Researcher: The target is a bacterial protein containing a 2Fe-2S ferredoxin-type domain, and the binder is a 76-residue minibinder.

Target: MTQDNKCKVVFRKDGEKIQLDDIDTGKTLLEIANENDVQIDQACGGNGVCTTCMVKVKSGSENLNEMTEKEEMMGLDPEQPEVRLGCQCIVNGGCCDAEIAF

Starting binder: DSIVKYFRKKYEEFKKKVEKVKSKKKEFMEITVKLLKKPIDRLEKSDDDKKEEIAFILEHMFSANMKIAERLLKKQ

Predicted starting complex, target first:
Amino acid sequence: MTQDNKCKVVFRKDGEKIQLDDIDTGKTLLEIANENDVQIDQACGGNGVCTTCMVKVKSGSENLNEMTEKEEMMGLDPEQPEVRLGCQCIVNGGCCDAEIAF
Amino acid sequence: DSIVKYFRKKYEEFKKKVEKVKSKKKEFMEITVKLLKKPIDRLEKSDDDKKEEIAFILEHMFSANMKIAERLLKKQ
């Protein structure tokens, strides 16, 4: 049986792939990046009032929370869910593969 | 409305900077340009009470994203 309280996150940035295994669920993509020394812009410090932590989700959108009201206020489209804000994406299991924009 | 005109001017300035970006990051900057449209439209339609909150968000968005654009232009 796979552990339901763990997840796998793959970050992609500037052609580089960083695979992180055995990550505790319930953390945002931004928190996971920060805790594992993956560089990602976060001008608002994760407060959801900027777009600098933008990611493009390549796979695993089903393992993320639904688009937040803050994401929609920033202009993101729930019908195009591959573009998310890293500070708003909580990973709840499985695998998530995300390209870091900046 | 003077606050709406202020952000329309910042929007056009940002678009012009993004047009000059040549790196692979241009695609992401173009997404950001599209995202800024919706809060500006909301600002135009909002009551005075909500304009201040939306303007605070827009100021942060433009400040942060203009710095990214300038950084990318400096590297190329």

What is the site like?

Modeller: It spans the target's helical M73 and M74, strand residues including M54, K56 and V83, and loop residues including T51, T52, G75 and F102. The binder faces it with helices 2 and 3. All structures and effects on binding here are computed predictions, not laboratory measurements.

Researcher: Changes are always in the binder. What about K9→R with F28→D? K9 has no lasting target contact, while F28 in helix 2 lies against the target's K56, E99, A101 and F102.

Modeller: This mutant is predicted to be deleterious. R9 stays clear. D28 keeps A101 and F102 and pairs with K56, but binder E27 loses its own salt bridge there. Charge probably replaces the ring poorly.

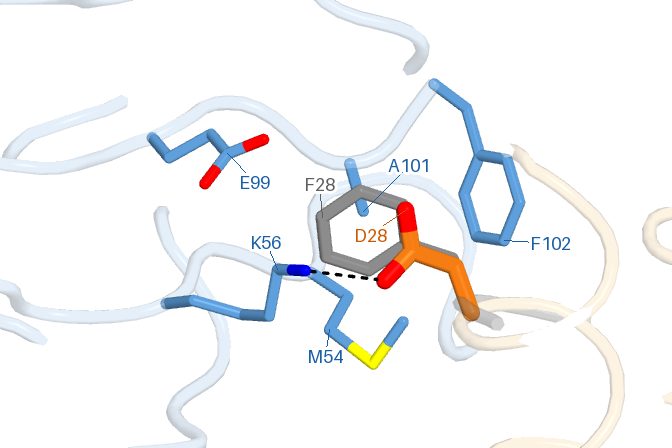
F28→D near target K56 and F102, with the old side chain gray, the new orange and target residues blue. Dashes in these pictures mark polar contacts in a single prediction; some don't hold up in repeat predictions, and the text doesn't count them.

Researcher: And I31→Y with H60→Y? I31 in helix 2 meets target M54 and V83; H60 in helix 3 grazes V49.

Modeller: Expect a weaker binder. Y31 adds target L76, D77 and Q80, Y60 reaches A43 and C44, and each hydrogen-bonds to backbone. Binder E27 loses its bridge, though, and the bulky rings may disturb the fit.

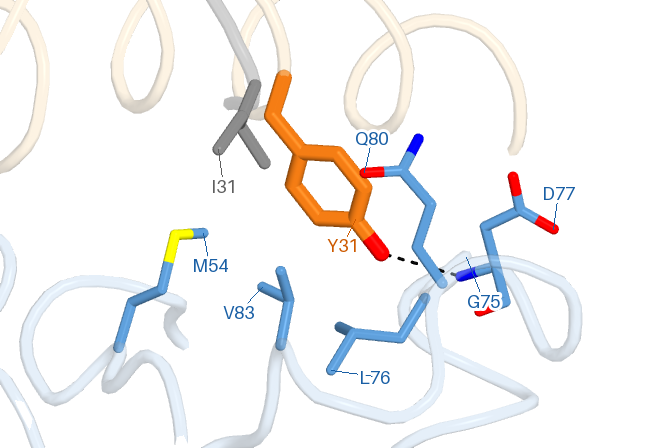
I31→Y near target M54, D77 and V83.

Researcher: What if F28→L alone replaces the ring beside target A101 and F102?

Modeller: That is predicted to be strongly deleterious. The binder cannot be placed reliably, suggesting that hydrophobicity alone does not substitute for the flat ring.

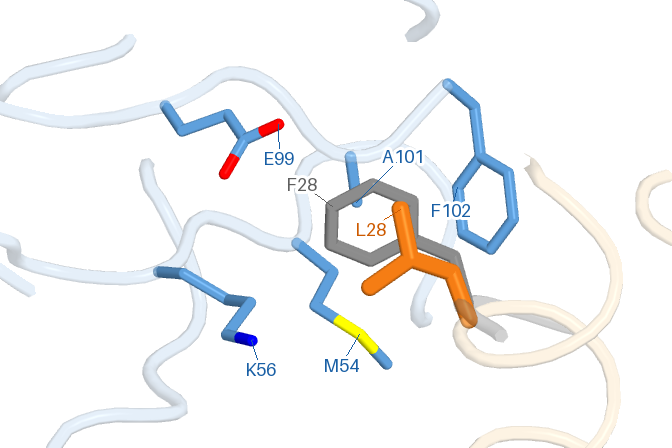
F28→L near target K56, A101 and F102.

Researcher: I68 in helix 3 rests against target T52 and F102. How does I68→S fare?

Modeller: A much weaker binder is expected, with no dependable bound arrangement. Small, polar serine presumably leaves that nonpolar contact unfilled.

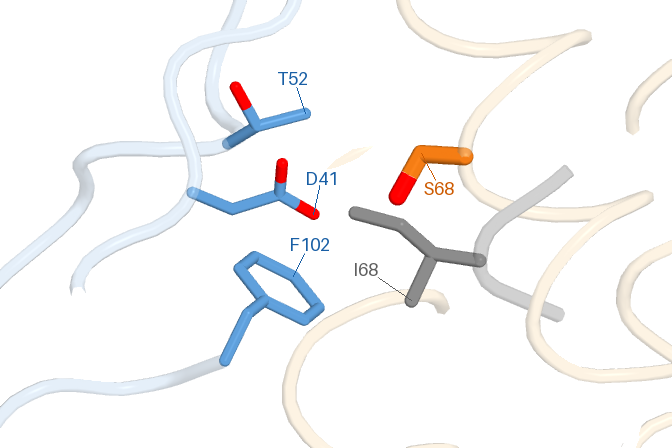
I68→S near target T52 and F102.

Researcher: Consider I31→M with R42→N. I31 touches target M54 and V83, and R42 in helix 2 hydrogen-bonds to M73's backbone.

Modeller: The pair is predicted to be deleterious. M31 keeps only M54, N42 disengages, and binder F28 loses K56. Branched isoleucine may fit better, but the changes cannot be separated.

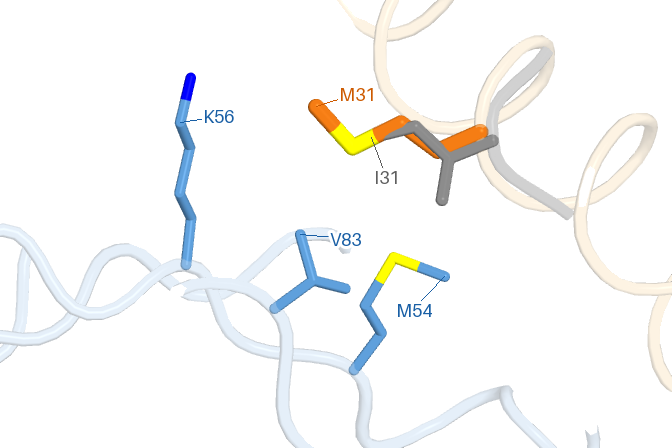
I31→M near target M54 and V83.

Researcher: And L35→I with R42→I? L35 in helix 2 covers target T51, G75 and L76, and R42 has that backbone bond.

Modeller: Together they are predicted to be neutral. I35 loses T51 and I42 only brushes M73, so the hydrogen bond seems dispensable here.

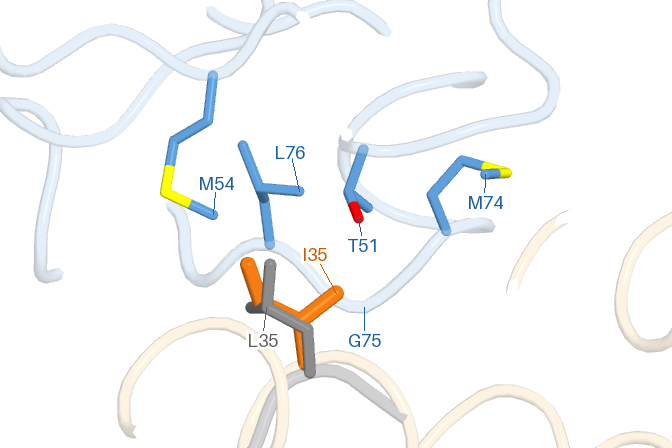
L35→I near target T51, G75 and L76.

Researcher: Take F28→A with M61→G, removing the ring beside target F102 and helix 3's methionine against M74.

Modeller: The mutant is expected to be a weaker binder. A28 retains A101 and F102, G61 forms a backbone hydrogen bond with V49, and contacts shift elsewhere. Lost nonpolar surface probably costs, though the contacts don't explain why this fares better than leucine at 28.

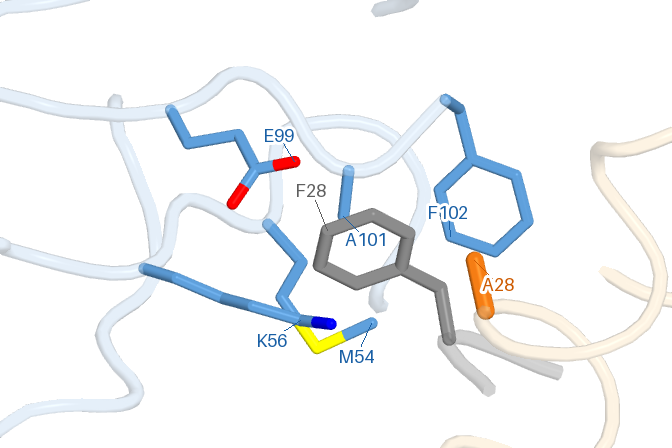
F28→A near target K56, A101 and F102.

Researcher: What of K38→E with R71→Y? K38 in helix 2 touches target G75, and R71 in helix 3 forms a salt bridge with D41.

Modeller: They are predicted to be strongly deleterious, leaving the placement uncertain. Trading two positive charges for an acid and a ring may suit this acidic target badly.

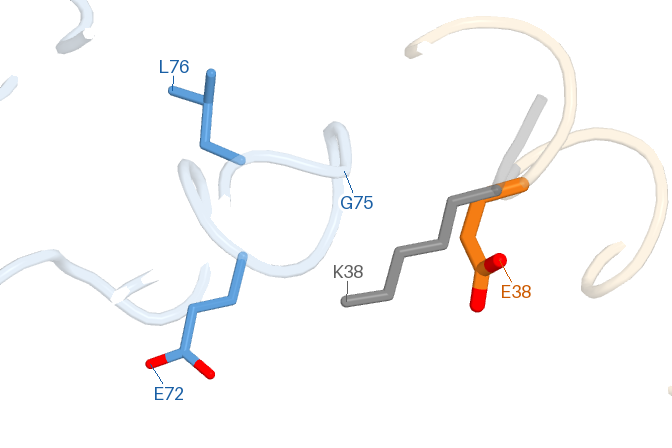
K38→E near target E72, G75 and L76.

Researcher: How about F28→G, I31→L and R42→L? The originals touch target F102 and its neighbours, M54 and V83, and M73, respectively.

Modeller: This is expected to be a far weaker binder, and no credible complex emerges. Glycine removes the ring and may loosen the helix, though all three could contribute.

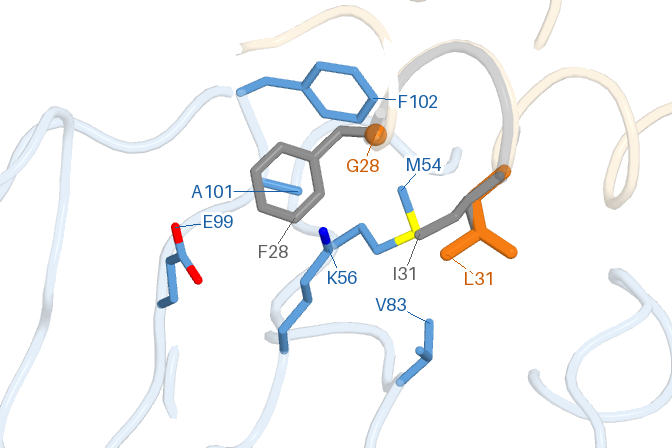
F28→G and I31→L near target M54, V83 and F102.

Researcher: S63 in helix 3 makes no lasting target contact. What does S63→E do?

Modeller: It is predicted to be neutral. Glutamate also stays clear, which probably explains the tolerance.

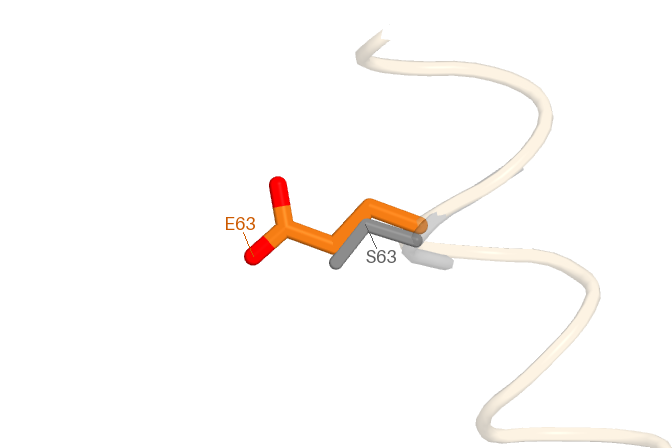
S63→E, with no target residue close enough to draw.

Researcher: And E27→N with P39→T, both in helix 2? E27 pairs with target K56, and P39 skims M73 and M74.

Modeller: The mutant is predicted to be beneficial and becomes the baseline. N27 gives up the bridge, and T39 lightly touches M73, M74 and G75. Binder K38 gains a hydrogen bond to G75's backbone, and R42 settles against M73. Removing proline may regularize the helix, although neither change is isolated.

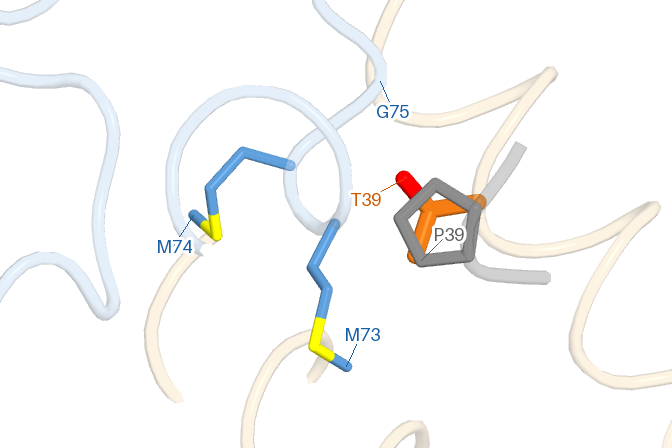
P39→T near target M73, M74 and G75.

Researcher: From there, what about M29→G, K38→L and I68→W? M29 in helix 2 touches target F102, K38 bonds to G75, and I68 meets T52 and F102.

Modeller: The combination is predicted to be severely deleterious, with no trustworthy placement. Glycine strips away a side chain, leucine's cannot hydrogen-bond, and tryptophan may be too large; any could be responsible.

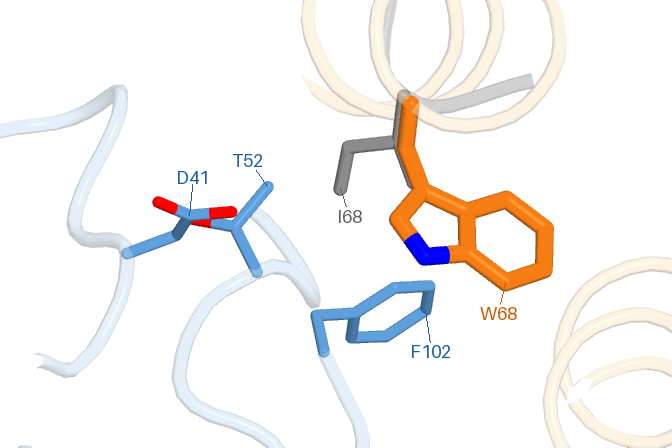
I68→W near target T52 and F102.

Researcher: And L35→I alone? In this baseline, L35 touches target G75 and L76.

Modeller: Expect a weaker binder. I35 keeps both and adds T51, so the contacts don't explain it. The same change was tolerated alongside R42→I, so context seems to matter.

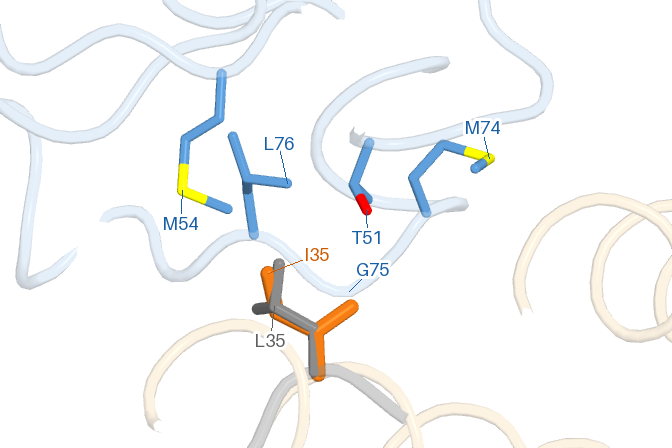
L35→I near target T51, G75 and L76.

Researcher: R42 now lies against target M73 and bonds to its backbone. What about R42→W?

Modeller: It is predicted to be neutral. Tryptophan loses the bond but still covers M73, which apparently suffices.

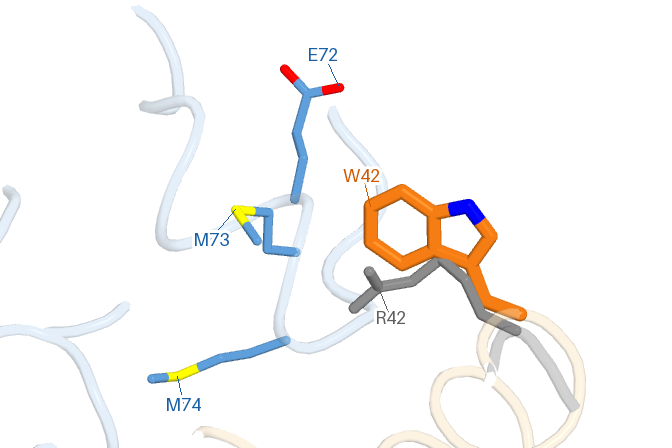
R42→W near target E72, M73 and M74.

Researcher: Consider L35→N, I54→L and H60→N. L35 touches target G75 and L76; in helix 3, I54 has no lasting contact and H60 meets V49.

Modeller: This mutant is expected to be a stronger binder and becomes the baseline. N35 keeps only G75, L54 reaches M73, and N60 retains V49. Binder T39 now hydrogen-bonds to the backbones of M73 and G75, while K38 and R42 lose those bonds. A closer fit around M73 may help, but no single change earns the credit.

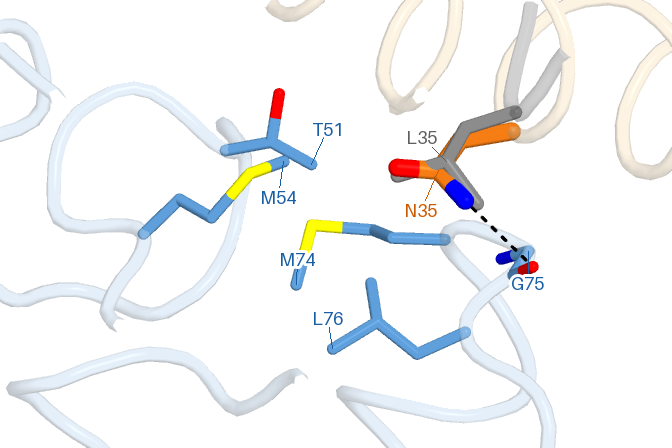
L35→N near target T51, G75 and L76.

Researcher: And K34→N with I57→Y? K34 in helix 2 has no lasting contact; I57 in helix 3 lies against target M73 and M74.

Modeller: The pair is predicted to be neutral, so the baseline stands. N34 stays clear, while Y57 keeps both methionines and adds V49. There seems to be room for a ring, without evident reward.

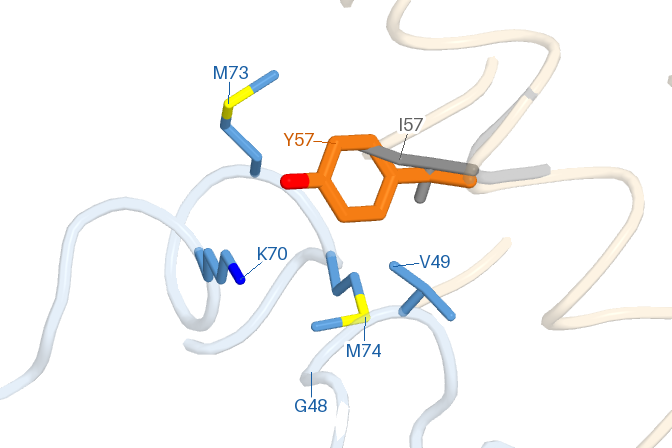
I57→Y near target V49, M73 and M74.

Researcher: What about A64→R, N65→A and R71→F in helix 3? A64 grazes target A43, C50 and T52, N65 hydrogen-bonds to T51, and R71 pairs with D41.

Modeller: A much weaker binder is expected. R64 takes over D41 and presses against A43 and T52, while A65 and F71 disengage. The relocated bridge apparently cannot offset the lost polar contacts or possible crowding.

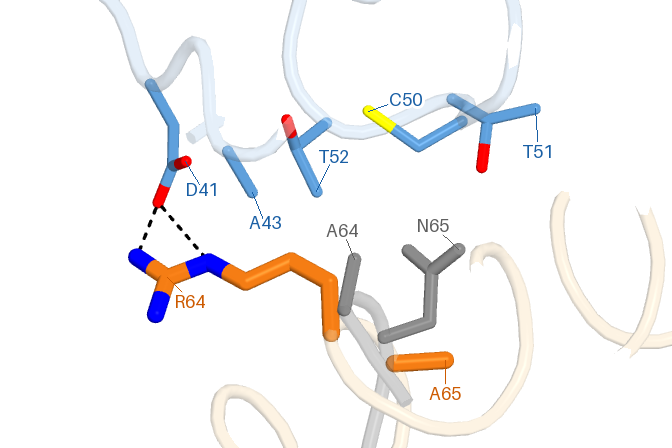
A64→R and N65→A near target D41, T51 and T52.

Researcher: K50 in helix 3 just brushes target M73. How does K50→E fare?

Modeller: It is predicted to be beneficial and is carried forward. E50 sits near target E69, normally an unfavorable pairing, but binder R42 gains a salt bridge with E69. Removing the nearby lysine may let arginine take that position.

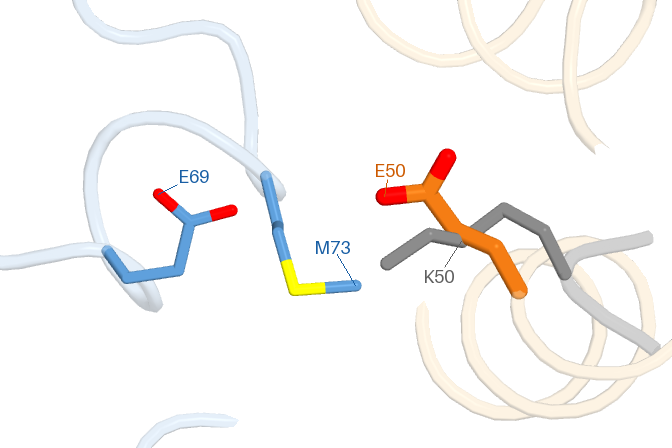
K50→E near target E69 and M73.

Researcher: Which design is best overall?

Modeller: That last mutant, carrying E27→N, L35→N, P39→T, K50→E, I54→L and H60→N. It is expected to be a far stronger binder than the start, and its interface is predicted with confidence.

Final binder: DSIVKYFRKKYEEFKKKVEKVKSKKKNFMEITVKNLKKTIDRLEKSDDDEKEELAFILENMFSANMKIAERLLKKQ

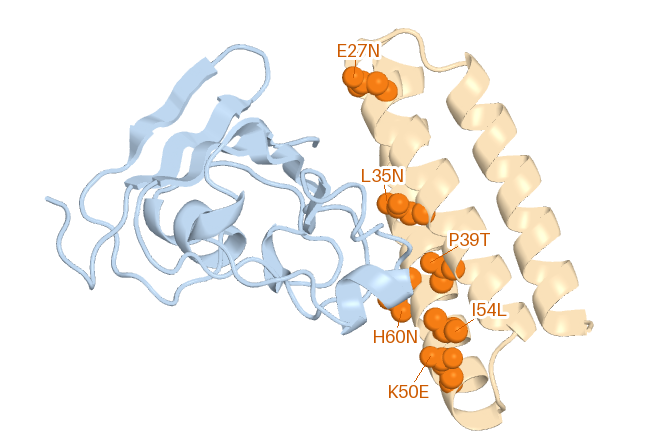
The final complex, with the target pale blue, the binder pale orange and changed side chains as orange spheres.

Researcher: So what does this target want?

Modeller: The predictions favor binder F28 and I68 around target F102, where single changes give the clearest evidence. They also favor keeping I31 against M54 and V83, and nonpolar side chains at binder 54, 57 and 61 over the target's M73 and M74, though that support comes from combined changes.

Around these, the favored design places binder T39 against target backbone, N65 against T51, and R42 and R71 against E69 and D41. Positive partners suit those acids, yet an acid at binder 50 is predicted to help, probably indirectly.

The predictions argue against shrinking binder 28 or 68, and more tentatively against glycine in the interface helices, proline at 39, or giving up K38, N65 and R71. Extra contacts alone do not promise stronger predicted binding.